Shaping a minibinder against a pyrin domain-containing protein

Our target is a pyrin domain-containing protein from Cyprinidae, the carp family, and the sequence may represent just one domain of it.

Target: MASVKRLLYDTLDDLEEGKLKRFKSFLREDGPIPASVLGKADATDTVDQMLDCLGPESAVKITLDILKKMNQNQLAKCLEDKHTEVVLSFGSEKKHTEGNPVADIGLRLPLYS

Starting binder, 68 residues: SRTMRVIRETARTLRRAKAIRDDAQVSVAMSTFERLRQDIRAGEPGSFQRLKRFNRLLRRFYERLKAQ

Computed backbone of the complex, before any changes:
């Protein structure tokens, strides 16, 4: 999903200088990406690695979690809102297989009426 | 209140979408709805407008699901 890739690029580009290093530190602890890969990665490389290792939905989720830990709450809200728009607008029309964006989303919804 | 009405309508639309297709798209929508509810309870500025936009997106998504 090219739109998710763009969103992640824009999000990490909006981090102030020096905060990418902190983002990568959290990503090393919380994600499956080798530390040797992250140590050399700029923002673009970091996004590419997240997408390659995790897929688009998990990459967004871990990015949101890390941004919240870093007190980047407005950036996290912006990313989540834009990602929702992408997912709800075009999720069923991908060129690739209907990959499973399902996997790692564990959300309780307090539904009732 | 008007806010609670939109919250209830949004929750209903999510339940109906989930009944058709319980997949990652619905899970993303559920996560976003939970955050919007939290922001509304906290009184965050603009949260009702964000909820209304989300409701509109979700309703259009649901209509496409029904059409499949």
């Amino acid at each position: 999903m090219a739109s998710v890739k763009r969103l992640l690029y824009d999000t990490l580009d909006d981090l102030e200088e020096g905060k990418l290093k902190r983002f990568k530190s959290f990503l090393r602890e919380d994600g499956p990406i080798p530390a040797s890969v992250l140590g050399k990665a700029d923002a673009t490389d970091t996004v590419d690695q997240m997408l390659d290792c995790l897929g688009p939905e998990s990459a967004v989720k871990i990015t949101l979690d890390i941004l919240k830990k870093m007190n980047q709450n407005q950036l996290a809200k912006c990313l989540e809102d834009k990602h929702t728009e992408v997912v709800l607008s075009f999720g069923s029309e991908k060129k690739h297989t209907e990959g499973n964006p399902v996997a790692d989303i564990g959300l309780r919804l307090p539904l009732y009426s | 209140s008007r806010t609670m009405r939109v919250i209830r309508e949004t929750a209903r639309t999510l339940r109906r979408a989930k009944a058709i297709r319980d997949d990652a798209q619905v899970s993303v929508a559920m996560s976003t709805f939970e955050r919007l509810r939290q922001d509304i309870r906290a009184g965050e500025p603009g949260s009702f407008q964000r909820l209304k936009r989300f409701n509109r997106l979700l309703r259009r998504f649901y209509e496409r699901l029904k059409a499949q």

The site is a mostly helical stretch of the target. It offers charges at K77, E80, D81 and E85, polar side chains at H83 and T84, and a hydrophobic patch at V87 and L88, just before a loop. The binder faces it with its second and third helices. Every structure here is a computer model, and every verdict on binding is a prediction drawn from it, with nothing measured. Each variant is built on the current lead, the best design so far.

Do T32S and E44R improve complementarity with the target? The binder's T32, in helix 2, hydrogen-bonds to target T84, while its loop residue E44 forms a salt bridge with target K77.

Result: No, predicted binding worsens sharply, and no reliable pose emerges. Arginine may repel K77, and serine gives up a methyl group, but we cannot separate the effects.

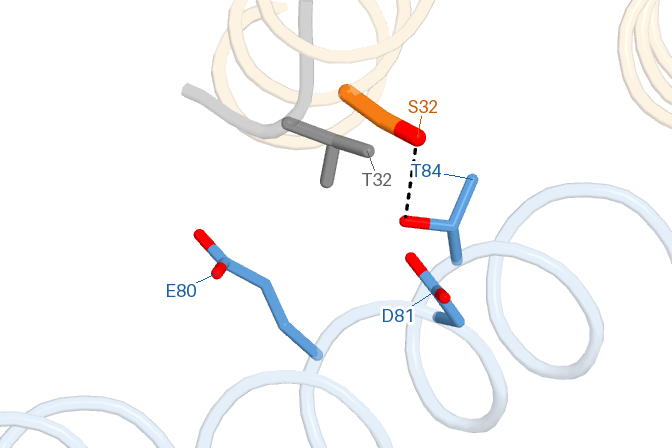
T32S beside target E80, D81 and T84, with the old side chain gray, the new one orange and target residues blue. Each close-up shows one of several predicted models, with close polar atoms joined by dashes; the discussion ignores those that don't recur across predictions.

How would binding shift if the binder took on S31Y and L58F? S31 only grazes target E80, and L58, in helix 3, grazes target L88.

Result: It would likely weaken in the model. Y31 reaches target P110 and F58 rests on L88, but the binder moves, breaking salt bridges from its R35 and D39. Those losses may outweigh the added packing.

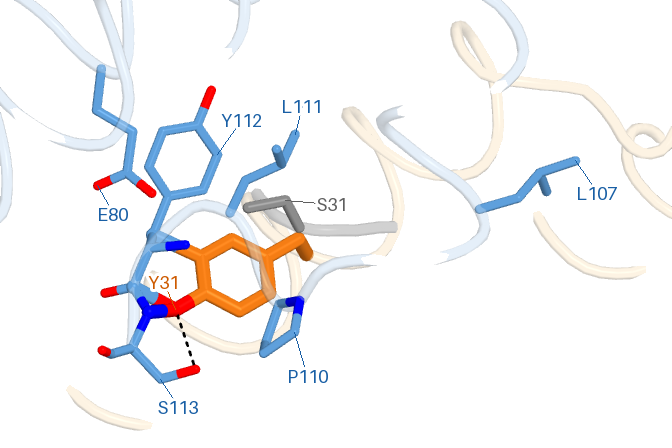
S31Y with target E80, P110 and nearby residues.

Does the F61V variant represent an improvement? F61, in helix 3, lies against target L88.

Result: No, a large predicted regression, with the binder's placement left uncertain. Valine is probably too small to cover L88 as the ring does.

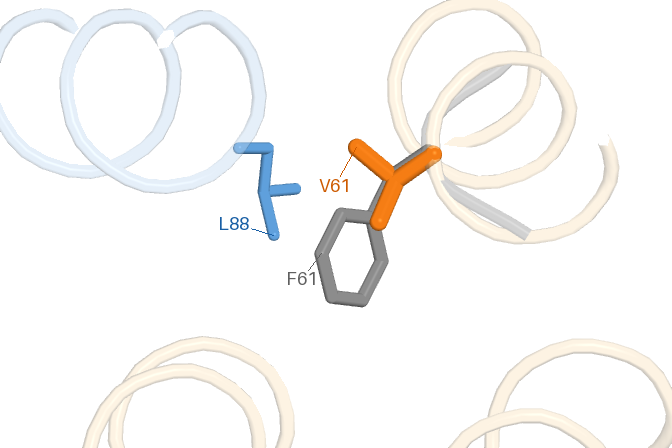
F61V overlaid on the earlier pose, near target L88.

Do E44R and R50V improve the fit? E44 pairs with target K77. R50, in helix 3, bridges to target D81 but also sits near K77's like charge.

Result: No, computed binding worsens greatly, without a convincing pose. Giving up both salt bridges plausibly costs more than relieving the repulsion saves.

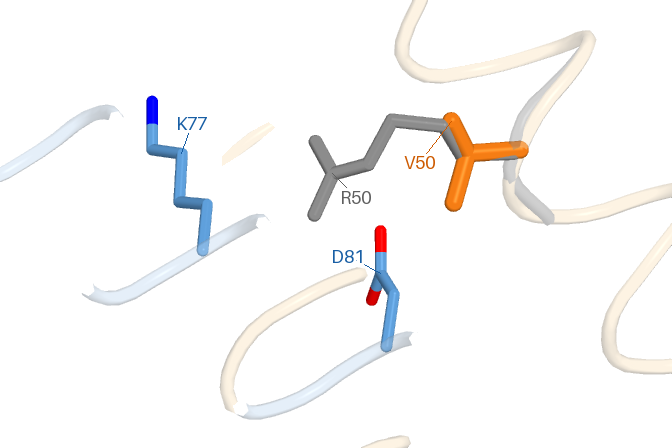
R50V overlaid on the earlier pose, near target K77 and D81.

How would binding respond to V28L and R37Q in helix 2? V28 nestles against target H83, T84 and V87, while R37 has no lasting target contact.

Result: It is predicted to weaken severely. The model settles on no dependable arrangement, so contacts cannot tell us which change is responsible.

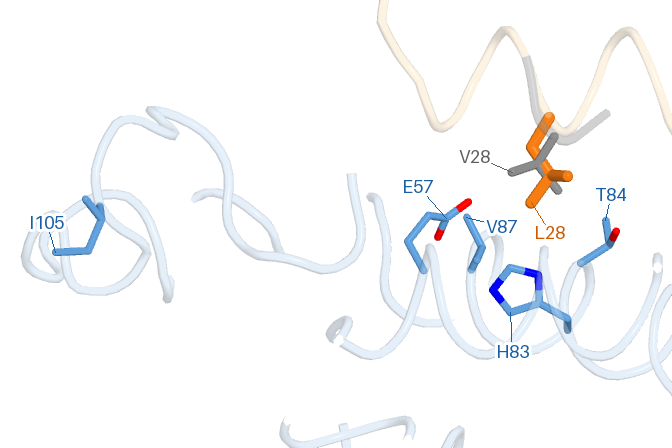
V28L among target E57, H83, T84 and V87.

Is the variant with A11D and Q25N an improvement? A11, in helix 1, is off the interface. Q25, in helix 2, touches target V87 and G91 and hydrogen-bonds to the V87 backbone.

Result: No; predicted binding is about the same, and the starting design remains the current lead. In a shifted pose, the shorter N25 bonds to the G91 backbone instead, apparently an even trade. D11 stays unengaged.

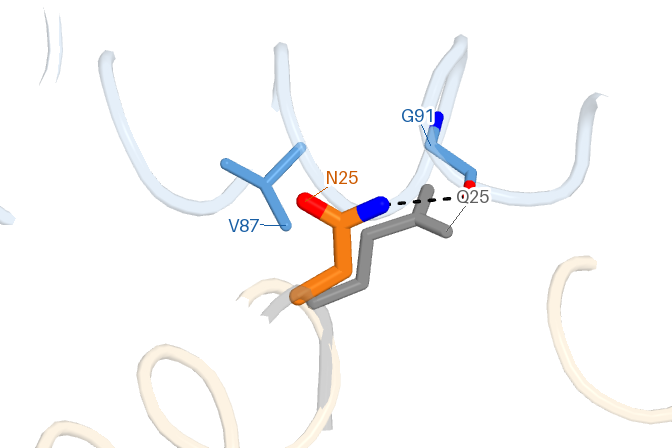
Q25N near target V87 and G91, with the old binder overlaid on the new pose.

Do E44Y and R50N make the surfaces more complementary? The old residues form salt bridges to target K77 and D81, respectively.

Result: No, modelled binding is far worse, and the pose is unresolved. Neutral replacements also fare badly, suggesting that at least one of these charges matters.

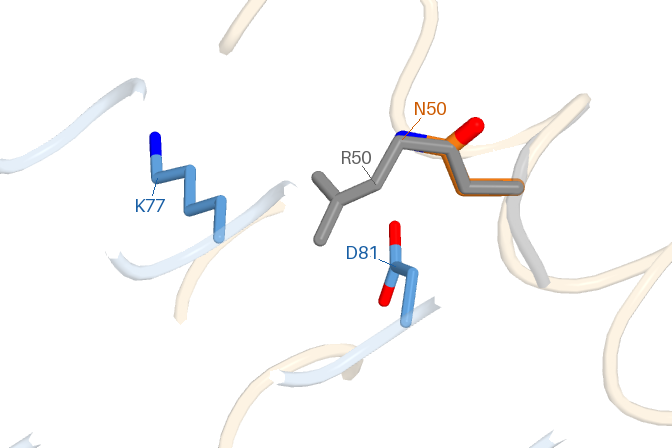
R50N overlaid on the earlier pose, beside target K77 and D81.

What would F61L do to binding? It replaces the ring resting on target L88 with a branched hydrophobic side chain.

Result: Binding is expected to weaken greatly, and no trustworthy pose appears. Leucine is larger than valine yet also falls short, so a flat ring may matter more than hydrophobicity alone.

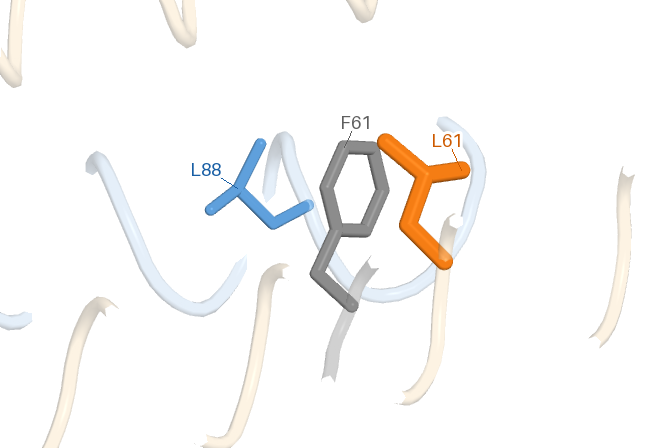
F61L beside target L88.

Does R35E represent an improvement? R35, in helix 2, lies along target E80 and forms a salt bridge with it.

Result: No, a steep predicted regression, with no clear binding mode. The likely cause is an acid facing an acid where opposite charges once met.

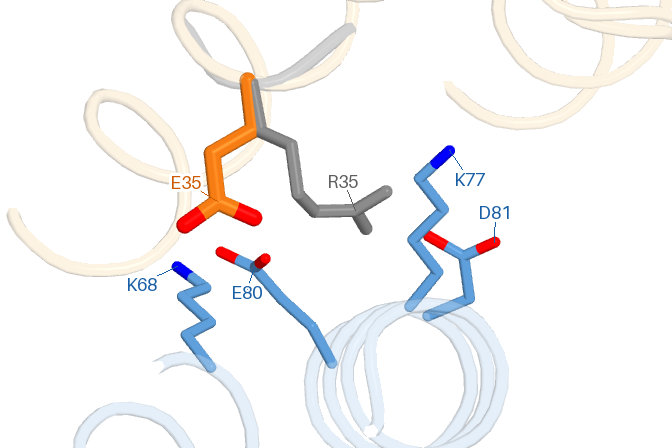
R35E overlaid on the earlier pose, with target K68, K77, E80 and D81.

Do A24M and V28F improve complementarity? Both lie in helix 2, where A24 has no steady partner and V28 touches target H83, T84 and V87.

Result: Yes, predicted binding improves, and this becomes the current lead. The binder shifts, with F28 meeting target E57, V60, K61, L64 and H83, and M24 meeting target E57, S58 and K61. The larger side chains probably help by covering more surface, though neither is tested alone.

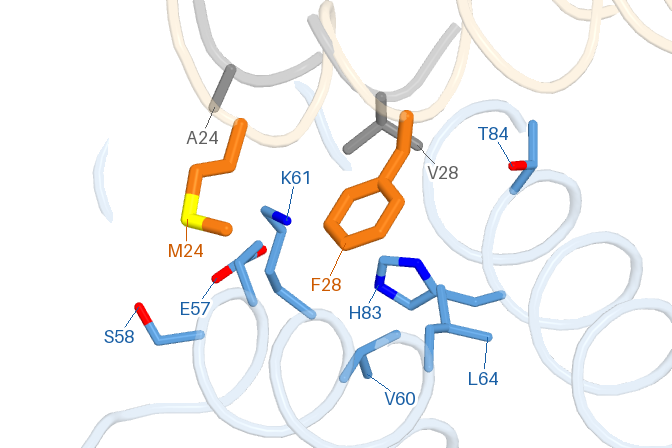
V28F and A24M with target E57, S58, V60, K61, L64 and H83.

How would binding shift with F54L? In the current lead, F54 of helix 3 leans on target L88.

Result: It would probably strengthen, by the model's account, so the change is kept. L54 only brushes target T84 and L88, but binder A29 regains L88 and Q25 regains target G91, while binder R64 and L65 lose loop contacts. A smaller residue may let helix 2 settle closer.

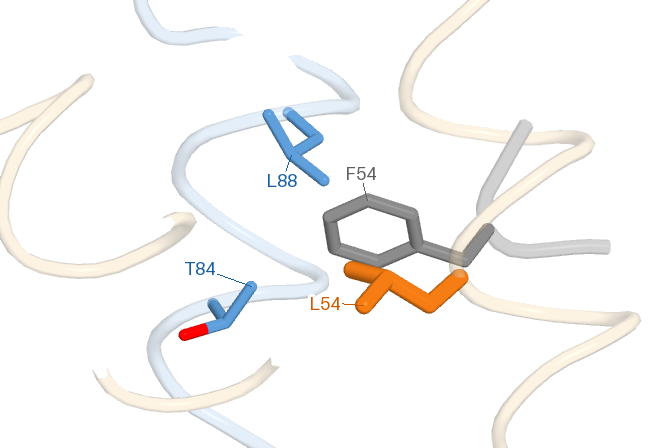
F54L near target T84 and L88.

Is the variant with R21Y, Q25R and S31A an improvement? Loop residue R21 skims target G91 and S92. Q25 hydrogen-bonds to target E57 and the G91 backbone, and S31 to target E80.

Result: No, a major computed regression. Y21 finds no stable partner, R25 merely rests on target V87, and A31 hardly reaches E80. The lost hydrogen bonds are a plausible cause.

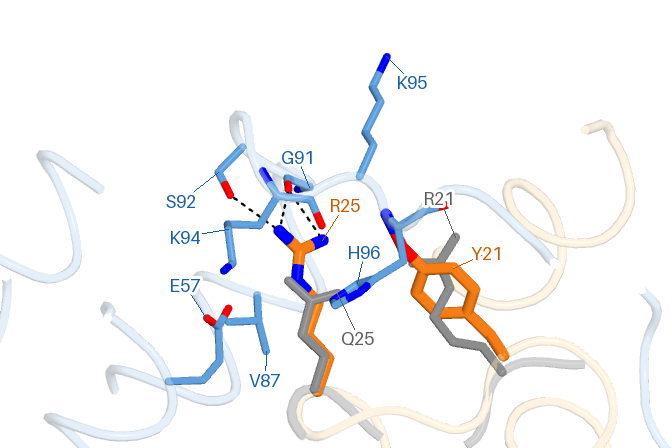
Q25R and R21Y near target E57, V87, G91 and S92, with the old binder overlaid on the new pose.

Do M24A, T32H and R53F improve the fit? M24 touches target E57, T32 touches target E80 and bonds to T84, and R53, in helix 3, pairs with target E85.

Result: Yes, modelled binding improves, and all three changes carry forward. In a shifted pose, H32 hydrogen-bonds to both target D81 and T84, F53 lies against D81, and A24 loses contact. Binder Q25 now bonds to the backbone of target V87 and F90. Histidine's two ring nitrogens may suit this polar patch, but the credit belongs to the set.

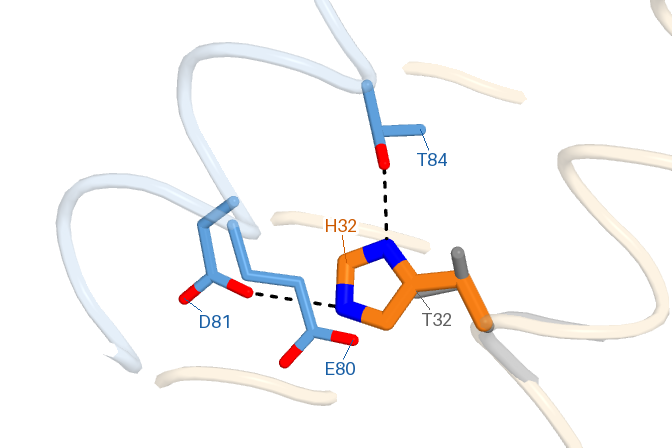
T32H with target E80, D81 and T84, the old binder overlaid on the new pose.

How would binding move with E44D and R60F? E44 forms a salt bridge with target K77, and R60, in helix 3, forms one with target E85.

Result: It is predicted to weaken sharply. D44 keeps its bridge, but F60 has no steady contact, and the binder shifts, losing Q25's bond to target F90. Leaving E85 without its partner charge seems the likelier cause, though the shorter acid may contribute.

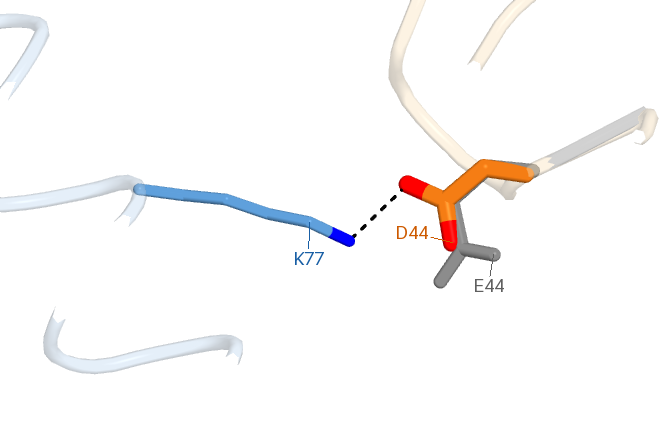
E44D beside target K77, with the old binder overlaid on the new pose.

Does combining F28L, L57V and F61H bring an improvement? F28 covers target H83, T84 and V87. In helix 3, L57 meets target T84 and E85, and F61 meets target L88.

Result: No; predicted binding is roughly level, so the current lead stays. L28 retains only V87, V57 touches E85 and L88, and H61 rests on L88 while bonding to its backbone. Histidine preserves a flat ring, and its new bond may offset lost packing.

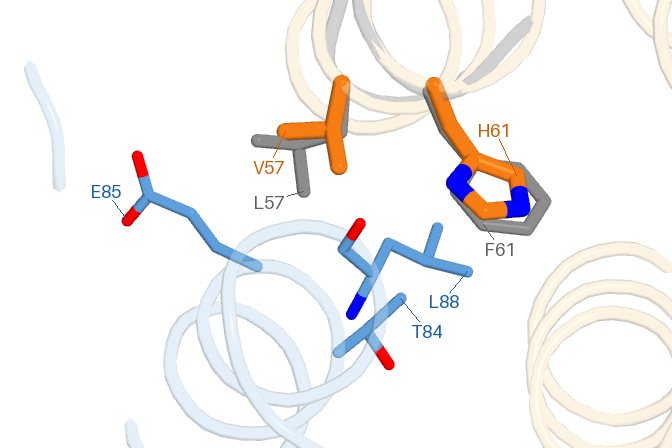
L57V and F61H with target T84, E85 and L88, the old binder overlaid on the new pose.

Do Q25N, H32S and R64K improve complementarity? Q25 bonds to the backbone of target V87 and F90, H32 to target D81 and T84, and R64, in helix 3, to the backbone of target L88.

Result: No, computed binding worsens greatly. The pose moves: N25 keeps only the V87 bond, S32 bonds to target E80 instead, and K64 touches target S92. Binder R60 also loses its salt bridge. The shorter side chains may be unable to span the original network.

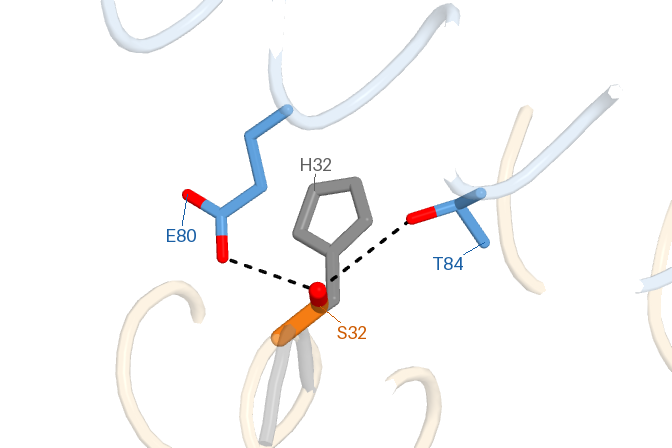
H32S near target E80 and T84, with the old binder overlaid on the new pose.

The best design overall carries V28F, T32H, R53F and F54L, with position 24 back to alanine. It is predicted to bind far better than the start, through a confidently modelled interface.

Final binder: SRTMRVIRETARTLRRAKAIRDDAQVSFAMSHFERLRQDIRAGEPGSFQRLKFLNRLLRRFYERLKAQ

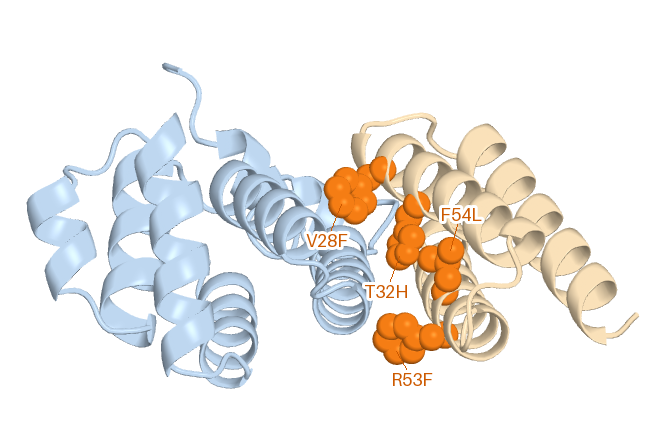
The whole final complex, with the target pale blue, the binder pale orange and side chains that differ from the start as orange spheres.

So what does this target want? Around its V87 and L88, the predictions favor rings at binder positions 28 and 61, supported by A29 and L58, and leucine over phenylalanine at 54. For hydrogen bonds, they favor glutamine at 25 and arginine at 64 reaching the target backbone, and histidine at 32 reaching target D81 and T84. They also favor matched charges: binder R35 and R50 facing target E80 and D81, R60 facing E85, and E44 facing K77.

The clearest things to avoid, each tested alone, are glutamate at 35 and valine or leucine at 61. Serine at 32 and the loss of the original charges at 44, 50 or 60 also accompany poor predictions, though only in combination with other changes.